# Nanobody variants against a DUF2268 protein

The target is a DUF2268 domain-containing protein from Candidatus Saccharibacteria.

Target sequence: MNKVNILLTEANGNLSDKRKMIMDAVRAAEEYAFPKLKIDWDIDVLVTNRVPMIIPENGAGGYTFSADFIRINIDDNKATRNLISETLVHEFCHAARWGKNDEWGNSLFNGLIFEGLACTLEADFVKNKSEKSLFIKTVLERSDDENKKILNLIQNKLDANEYNYNEIFFNGNDELPRWSGYSLGYYLVKKYLEKTNKKIEDAFADKYAEFKIVL

Starting nanobody, numbered sequentially: EVQLLESGGGEVQPGGSLRLSCAASGFTVSEYLMSWYRQAPGKQREWVSTIIFDGFKKYAESVKGRFTISRDNAKNTLYLQMSSLRAEDTAVYYCAKQGFYASEPRIGVDSWGQGTLVTVKP

The predicted pose of the binder on its target:
Amino acid sequence: MNKVNILLTEANGNLSDKRKMIMDAVRAAEEYAFPKLKIDWDIDVLVTNRVPMIIPENGAGGYTFSADFIRINIDDNKATRNLISETLVHEFCHAARWGKNDEWGNSLFNGLIFEGLACTLEADFVKNKSEKSLFIKTVLERSDDENKKILNLIQNKLDANEYNYNEIFFNGNDELPRWSGYSLGYYLVKKYLEKTNKKIEDAFADKYAEFKIVL
Amino acid sequence: EVQLLESGGGEVQPGGSLRLSCAASGFTVSEYLMSWYRQAPGKQREWVSTIIFDGFKKYAESVKGRFTISRDNAKNTLYLQMSSLRAEDTAVYYCAKQGFYASEPRIGVDSWGQGTLVTVKP
């Protein structure tokens, strides 16, 4: 069985009393994601408090560099075992997709599907847990009607390769709420799974073009 | 305002070499993931190469061993050194800057240059 190699930035001493919590969090995410996504290669996971790119309410954020390399950024005063696990499950979906589908195409639609697939797996991971991030709660609680409004506002940009990623996916604007790209992506993937009668573990590596059936 | 200005395209014989440049303004190149893409006539834009935050370089399989991505931080400029050029490398080449919050280098380009044409003669 392939394994996650866990790496911590330890030189500044700030993670030493959190090492066990971090290791447990990573192992929990691995135990969930690897069999579900059939990841059959090793992945390096670097956990660091030295990179400030986090969701402040979660105390965590993630970045997938390749099929085999993920960084998890944490606020070591705020991150919990469960929030680290949730964040890493999101990133494992990205890594798994990379390892099984190496498509490259920078349209807004592709970004929506890419993040929607990861949010779908993240949501499945937390569905029976009392602790959920504000991020995933927001994605789950945004109604179908709200997501249809978001789609209407951006549908003329779906095939564009140039768009304001930070505004659509993170910050929002006067018309788009925070995390609009994530919640819309989640909604579109949900519609795709319903139409195709697939589970996330059967769809996470499907080609972007296949998801167009939901438009 | 972010701007990306490609140059260095032109006509070349098969097996030849070109160096493409992308002069950046409005941001610091070393602070972002930077990529080259290309678009052949009638085809979708495809990824060519990325220089990653920690200095790692990634290449599409079709160009691996022939193309080298690099940057010059003092000049705020991204480069693509192309060698052993083939007819199938004929395309408009685009410089691309990844968005700040993008979570993966294949997604989240937020700025493109206007492109520079590379023609490899048949």
């Amino acid at each position: 069985m392939n394994k996650v190699n866990i790496l911590l930035t330890e030189a500044n001493g700030n993670l030493s009393d959190k090492r066990k919590m971090i290791m447990d969090a990573v192992r929990a995410a691995e135990e969930y994601a690897f069999p579900k996504l059939k990841i059959d290669w090793d992945i390096d996971v670097l956990v660091t408090n030295r990179v400030p790119m986090i969701i402040p309410e979660n105390g965590a954020g993630g970045y997938t560099f390749s099929a085999d390399f993920i960084r998890i950024n944490i606020d070591d005063n705020k991150a919990t075992r469960n929030l680290i696990s949730e964040t890493l499950v999101h990133e494992f979906c990205h890594a798994a997709r990379w390892g099984k589908n190496d498509e490259w195409g920078n349209s807004l639609f592709n970004g929506l599907i890419f993040e929607g697939l990861a949010c779908t797996l993240e949501a499945d991971f937390v569905k029976n847990k009392s602790e959920k991030s504000l991020f995933i709660k927001t994605v789950l609680e945004r109604s179908d009607d709200e997501n249809k409004k978001i789609l209407n506002l951006i549908q003329n940009k779906l095939d564009a390769n140039e768009y304001n990623y930070n505004e659509i996916f993170f910050n929002g604007n006067d018309e788009l709420p925070r995390w609009s790209g994530y919640s819309l992506g989640y909604y579109l993937v949900k519609k795709y799974l319903e139409k195709t009668n697939k589970k996330i573990e059967d769809a996470f590596a499907d080609k972007y073009a296949e998801f167009k059936i939901v438009l | 305002e972010v701007q990306l200005l490609e140059s260095g395209g032109g006509e070349v014989q098969p097996g030849g070499s070109l160096r493409l440049s992308c002069a950046a303004s409005g941001f610091t190149v070393s602070e972002y993931l930077m990529s080259w893409y290309r678009q052949a006539p009638g085809k979708q834009r495809e990824w060519v190469s990325t220089i990653i935050f920690d200095g790692f370089k990634k290449y599409a399989e079709s160009v691996k061993g022939r193309f080298t991505i690099s940057r010059d931080n003092a000049k705020n400029t991204l480069y693509l050194q192309m060698s052993s050029l083939r007819a199938e490398d004929t395309a408009v080449y685009y410089c691309a800057k990844q968005g700040f919050y993008a979570s993966e280098p294949r997604i989240g380009v937020d700025s493109w240059g206007q492109g520079t044409l590379v023609t490899v003669k048949p």

All structures and binding effects here, however plausible, are computed predictions rather than measurements.

## L33K, F100S and E104F

Together, L33K in CDR1 and F100S and E104F in CDR3 are computed to be strongly unfavorable relative to the starting template. There, binder Leu33 rests on target Tyr63, Phe100 on target Met53, and Glu104 against target Thr64, Trp98 and Phe114. The candidate cannot be placed reliably. Lost hydrophobic packing or crowding could be responsible, but no mutation can be singled out.

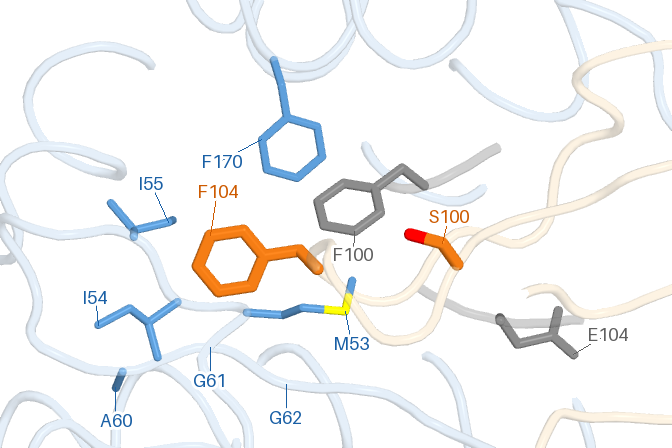
E104F and F100S overlaid on the template pose near target Met53, Gly62 and Phe170, with old side chains gray, new ones orange and target residues blue. Only one of the repeated predictions is pictured each time, with dashes for its possible hydrogen bonds; some don't hold up in repeat predictions, and the text doesn't count them.

## R106D

With R106D in CDR3, predicted affinity decreases sharply. The template's Arg106 lies against target Trp98 and Trp104 and hydrogen-bonds to the target backbone at Asn101 and Glu103. The candidate has no dependable pose, plausibly because a short carboxylate covers aromatic rings poorly and is costly to bury beside them.

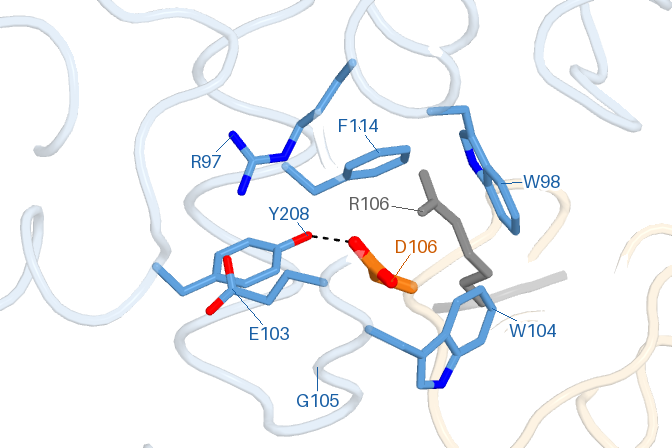
R106D beside target Trp98, Glu103 and Trp104.

## K58T

The modelled interaction gets much stronger with K58T in CDR2, and this candidate becomes the template. Binder Lys58 has no stable partner, whereas Thr58 sits against target Phe65. Nearby, binder Ile52 reaches target Tyr63, Phe53 meets target Met53, and Asp54 forms a salt bridge with target Arg71. The compact threonine seems to let CDR2 settle closer, although binder Trp47 leaves target Trp104 and Arg106 loses its bonds to the target backbone.

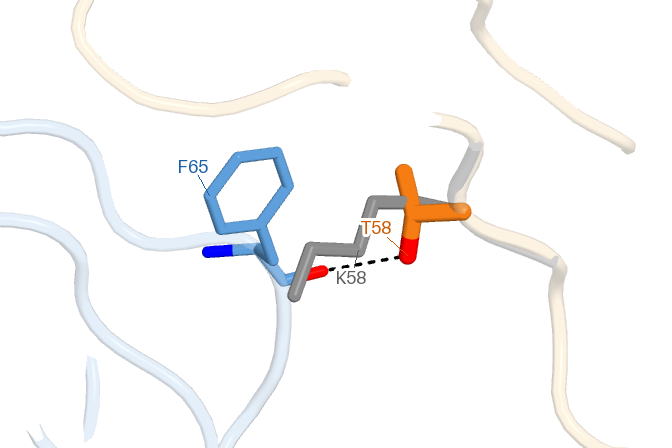
K58T beside target Phe65, with the two binders superimposed.

## S103G and V109P

Pairing S103G with V109P in CDR3 is computed to be highly unfavorable. Binder Ser103 pairs backbone to backbone with target Thr64 and hydrogen-bonds to target His94 and Glu115, while the backbone of binder Val109 bonds to target Asn106 and Tyr163. No trustworthy pose emerges for the candidate. Glycine removes a hydroxyl and proline a backbone NH, so either could disrupt this network.

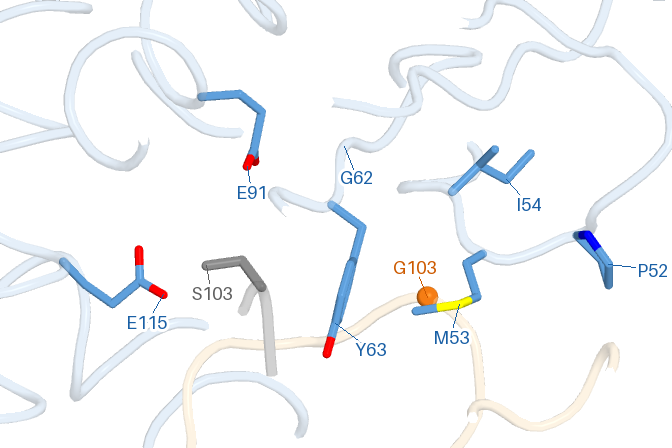
S103G overlaid on the template pose near target Tyr63, Glu91 and Glu115.

## L33I and E104S

Predicted affinity increases with L33I and E104S, and both are carried forward. Binder residue 33 shifts from target Tyr63 to Met53. Binder Ser104 gives up the glutamate's contact with target Trp98, keeps Phe114 and adds a hydrogen bond to the Thr64 backbone. The binder's Trp47 and Arg106 recover their lost contacts, while Val109 loses its bond to target Tyr163. A small neutral residue may suit the aromatic surroundings of position 104, though its effect is not isolated.

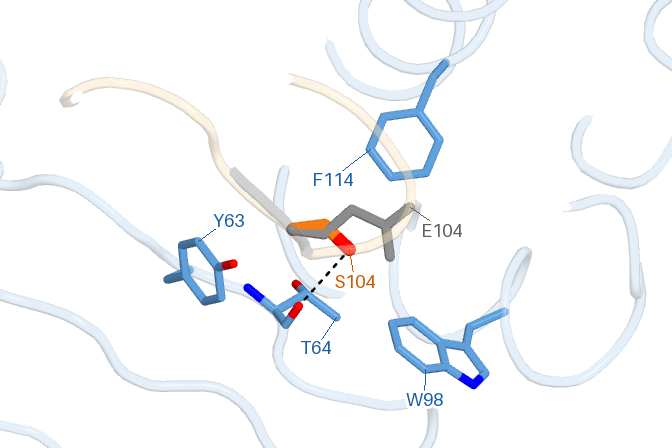
E104S among target Tyr63, Thr64, Trp98 and Phe114.

## I33Y, G99S and F100R

The combination of I33Y, G99S and F100R is computed to be favorable and becomes the template. Where binder Ile33 touches target Met53, Tyr33 lies against target Tyr63 and hydrogen-bonds to Arg71. In CDR3, Gly99 only grazes target Asn166, but Ser99 bonds to it and contacts target Tyr165. Binder Arg100 merely brushes Met53, giving up the phenylalanine's packing there and its backbone bond to Asn166.

The framework gains contacts with target Asn106 and Asn110 as CDR2 loses several, including its salt bridge. The new hydroxyl groups may outweigh these losses, but the result belongs to the whole set.

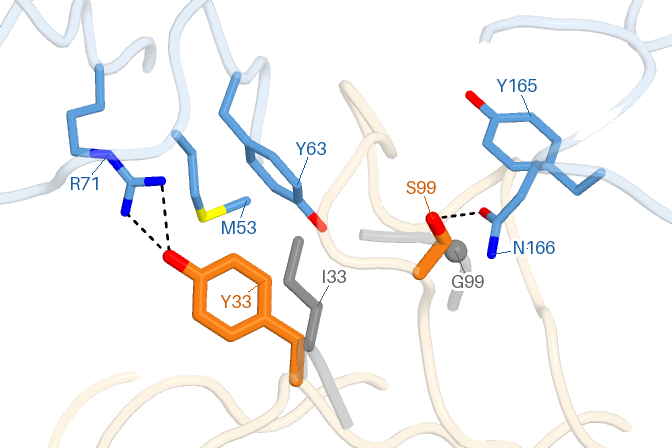
I33Y and G99S with target Tyr63, Arg71, Tyr165 and Asn166.

## Y101G

Y101G in CDR3 makes the modelled interaction weaker. Binder Tyr101 covers target Asn166, Phe170 and Asn171 and hydrogen-bonds to the last, whereas glycine only skims target Tyr165 and Phe170. Framework contacts also move toward target Trp104. Removing the ring probably leaves this helical patch uncovered and loosens the loop.

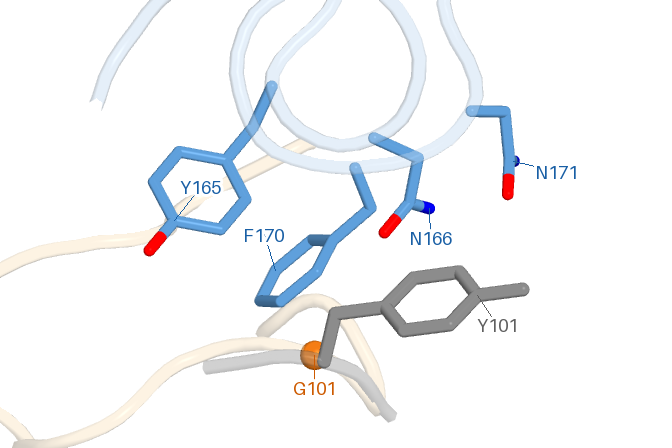
Y101G facing target Tyr165, Asn166, Phe170 and Asn171.

## F56L

Predicted affinity is essentially unchanged by F56L in CDR2, so the template keeps Phe56. Both side chains nestle against target Phe65 and Phe69, suggesting that hydrophobic contact here does not require an aromatic ring.

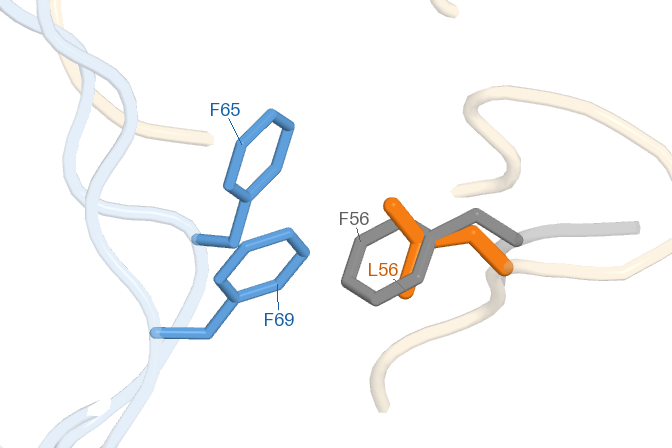
F56L against target Phe65 and Phe69.

## A102L and R106K

With A102L and R106K in CDR3, the modelled interaction gets much weaker. Binder Leu102 presses on target Tyr165, which alanine only grazes. Binder Lys106 retains the arginine's partners and adds target Phe114 and bonds to the Asn101 and Gly105 backbones. CDR2 also gains contacts, while the framework loses those with target Asn106 and Asn110. These exchanges do not readily explain so large a drop, and the two mutations are not separated.

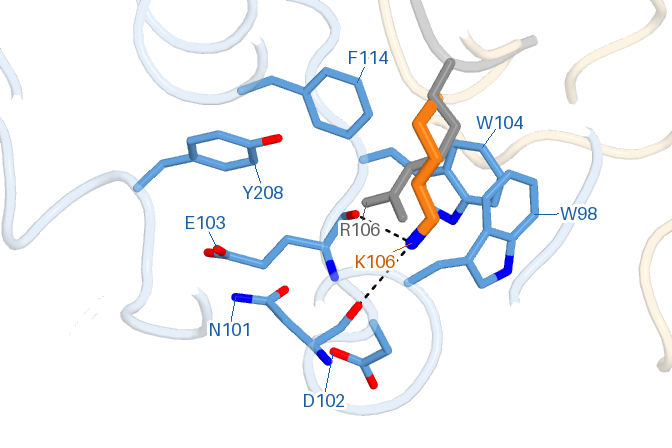
R106K among target Trp98, Asn101, Glu103, Trp104 and Phe114.

## F56L and G108Y

Combining F56L with G108Y is computed to be strongly unfavorable. In the template, Phe56 meets target Phe65 and Phe69, and CDR3's Gly108 lightly touches target Tyr165; the candidate yields no reliable complex. Since F56L alone is neutral, G108Y is the likely cause. A tyrosine may not fit, or the loop may need glycine's backbone freedom.

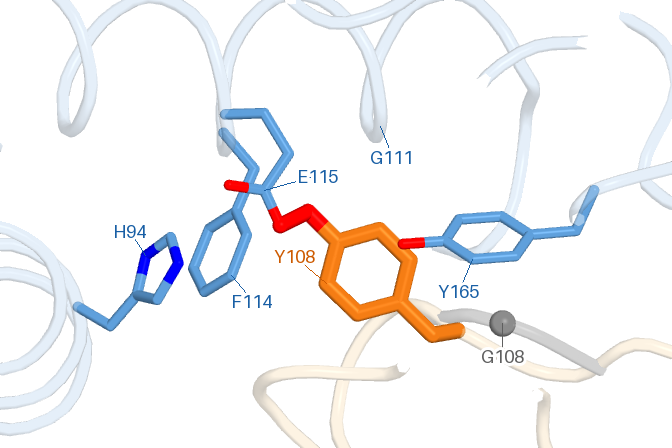
G108Y near target His94, Phe114, Glu115 and Tyr165.

## I52S and R106Q

Predicted affinity increases with I52S in CDR2 and R106Q in CDR3, and both join the template. Binder Ser52 keeps the isoleucine's contact with target Phe65. Binder Gln106 stays against target Trp98 and Trp104 without the arginine's bond to the Glu103 backbone, so a positive charge appears dispensable.

Binder Phe53 now rests on target Val51 and Met53, and Asp54 regains its salt bridge with target Arg71. A smaller residue 52 may let CDR2 sit closer, although neither mutation is tested alone.

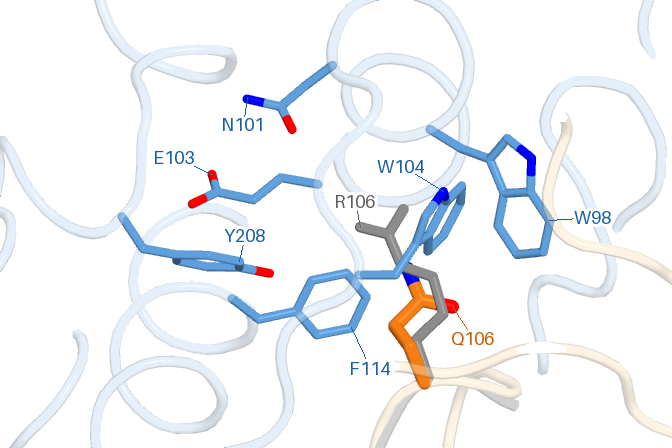
R106Q beside target Trp98, Glu103 and Trp104.

## S52L

S52L brings a large decrease in predicted affinity. Leucine touches target Phe65 as serine does, but binder Phe53 leaves target Val51, and framework Trp47 and Ala60 lose, respectively, a backbone bond and packing with target Trp104. Leucine may push the binder out of alignment. Earlier templates accommodate isoleucine, so shape or context probably matters alongside size.

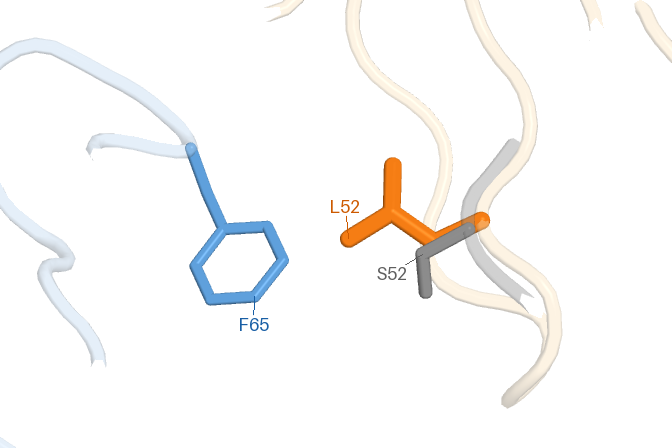
S52L next to target Phe65.

## D54Y

The modelled interaction gets weaker with D54Y in CDR2. Binder Asp54 pairs with target Arg71, whereas tyrosine finds no lasting partner, and binder Ser52 and Thr58 each lose a contact with target Phe65. The charge pair likely helps hold this loop against the target's strands.

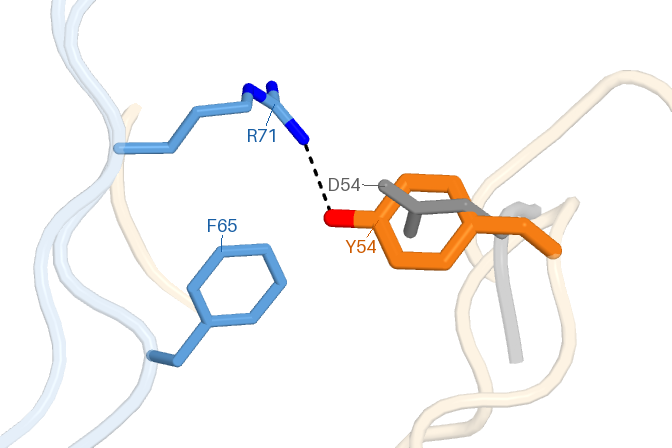
D54Y near target Phe65 and Arg71.

## P105D

P105D in CDR3 is computed to be very unfavorable. Binder Pro105 sits among target Tyr63, Phe65 and Trp98, and the candidate finds no convincing pose. Proline's rigid, nonpolar ring probably both shapes the loop and fills this aromatic cluster, where aspartate would bury a charge.

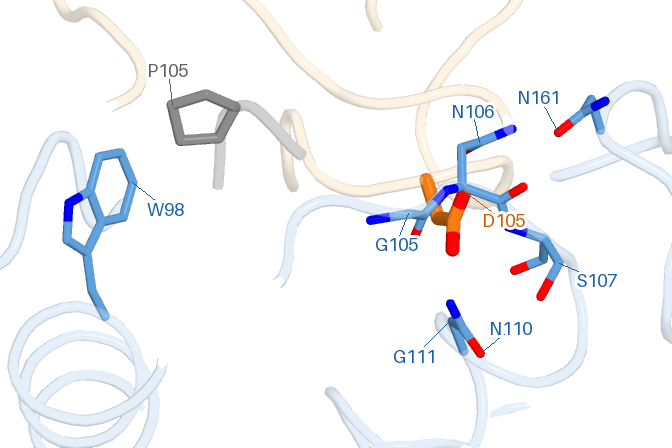
P105D overlaid on the template pose, with target Trp98, Asn106 and Asn110.

## D110T

D110T in CDR3 leaves predicted affinity about the same and is not adopted. Either residue makes only glancing contact with target Asn166, consistent with a peripheral position. The candidate loses binder Arg45's salt bridge to target Glu162, Ser52's contact with target Phe65 and Ser103's bond to target His94, at no evident cost.

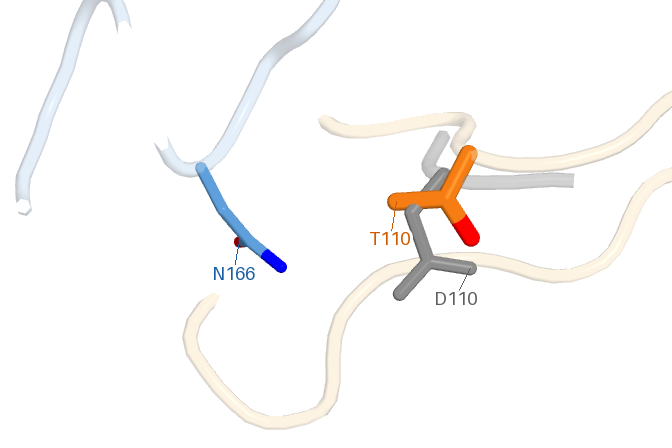
D110T near target Asn166.

## The design with L33Y, I52S, K58T, G99S, F100R, E104S and R106Q

The best design overall is the template established by I52S and R106Q. Its predicted affinity is far above that of the start, and its interface is modelled with confidence.

Final sequence: EVQLLESGGGEVQPGGSLRLSCAASGFTVSEYYMSWYRQAPGKQREWVSTISFDGFKTYAESVKGRFTISRDNAKNTLYLQMSSLRAEDTAVYYCAKQSRYASSPQIGVDSWGQGTLVTVKP

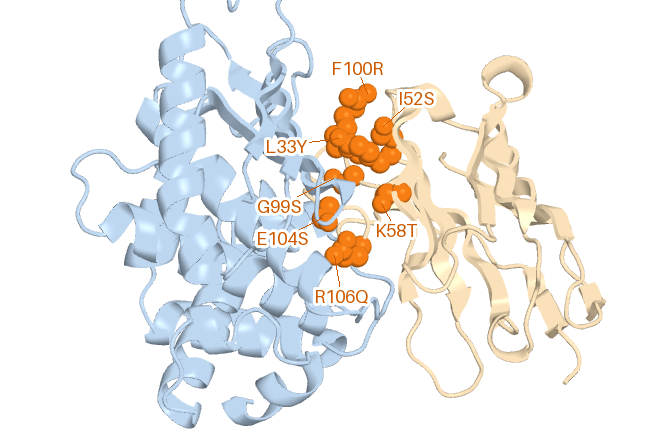
The whole complex, with the target pale blue, the binder pale orange and side chains that differ from the start as orange spheres.

## What the predictions favor

The predictions favor a CDR3 fitted closely to the target's aromatic residues. Binder Tyr101 covers target Phe170, Pro105 fills the cluster of target Tyr63, Phe65 and Trp98, and Ile107, never varied, lies against target Phe114 and Tyr165. Serines at binder positions 99, 103 and 104 supply hydrogen bonds with little bulk, and glutamine or arginine at 106 spans target Trp98 and Trp104.

Along the target's strands, the preferred binder has a compact threonine at 58, the clearest single gain, an aspartate at 54 facing target Arg71, and a hydrophobic phenylalanine or leucine at 56. Binder Tyr33 and Ser52 are favored too, though each arrives with other mutations.

The predictions argue against aspartate at binder positions 105 and 106, lysine at 58, leucine at 52, tyrosine at 54 and glycine at 101, and probably against bulk at 108. The combinations S103G with V109P, A102L with R106K, and L33K with F100S and E104F are also best avoided.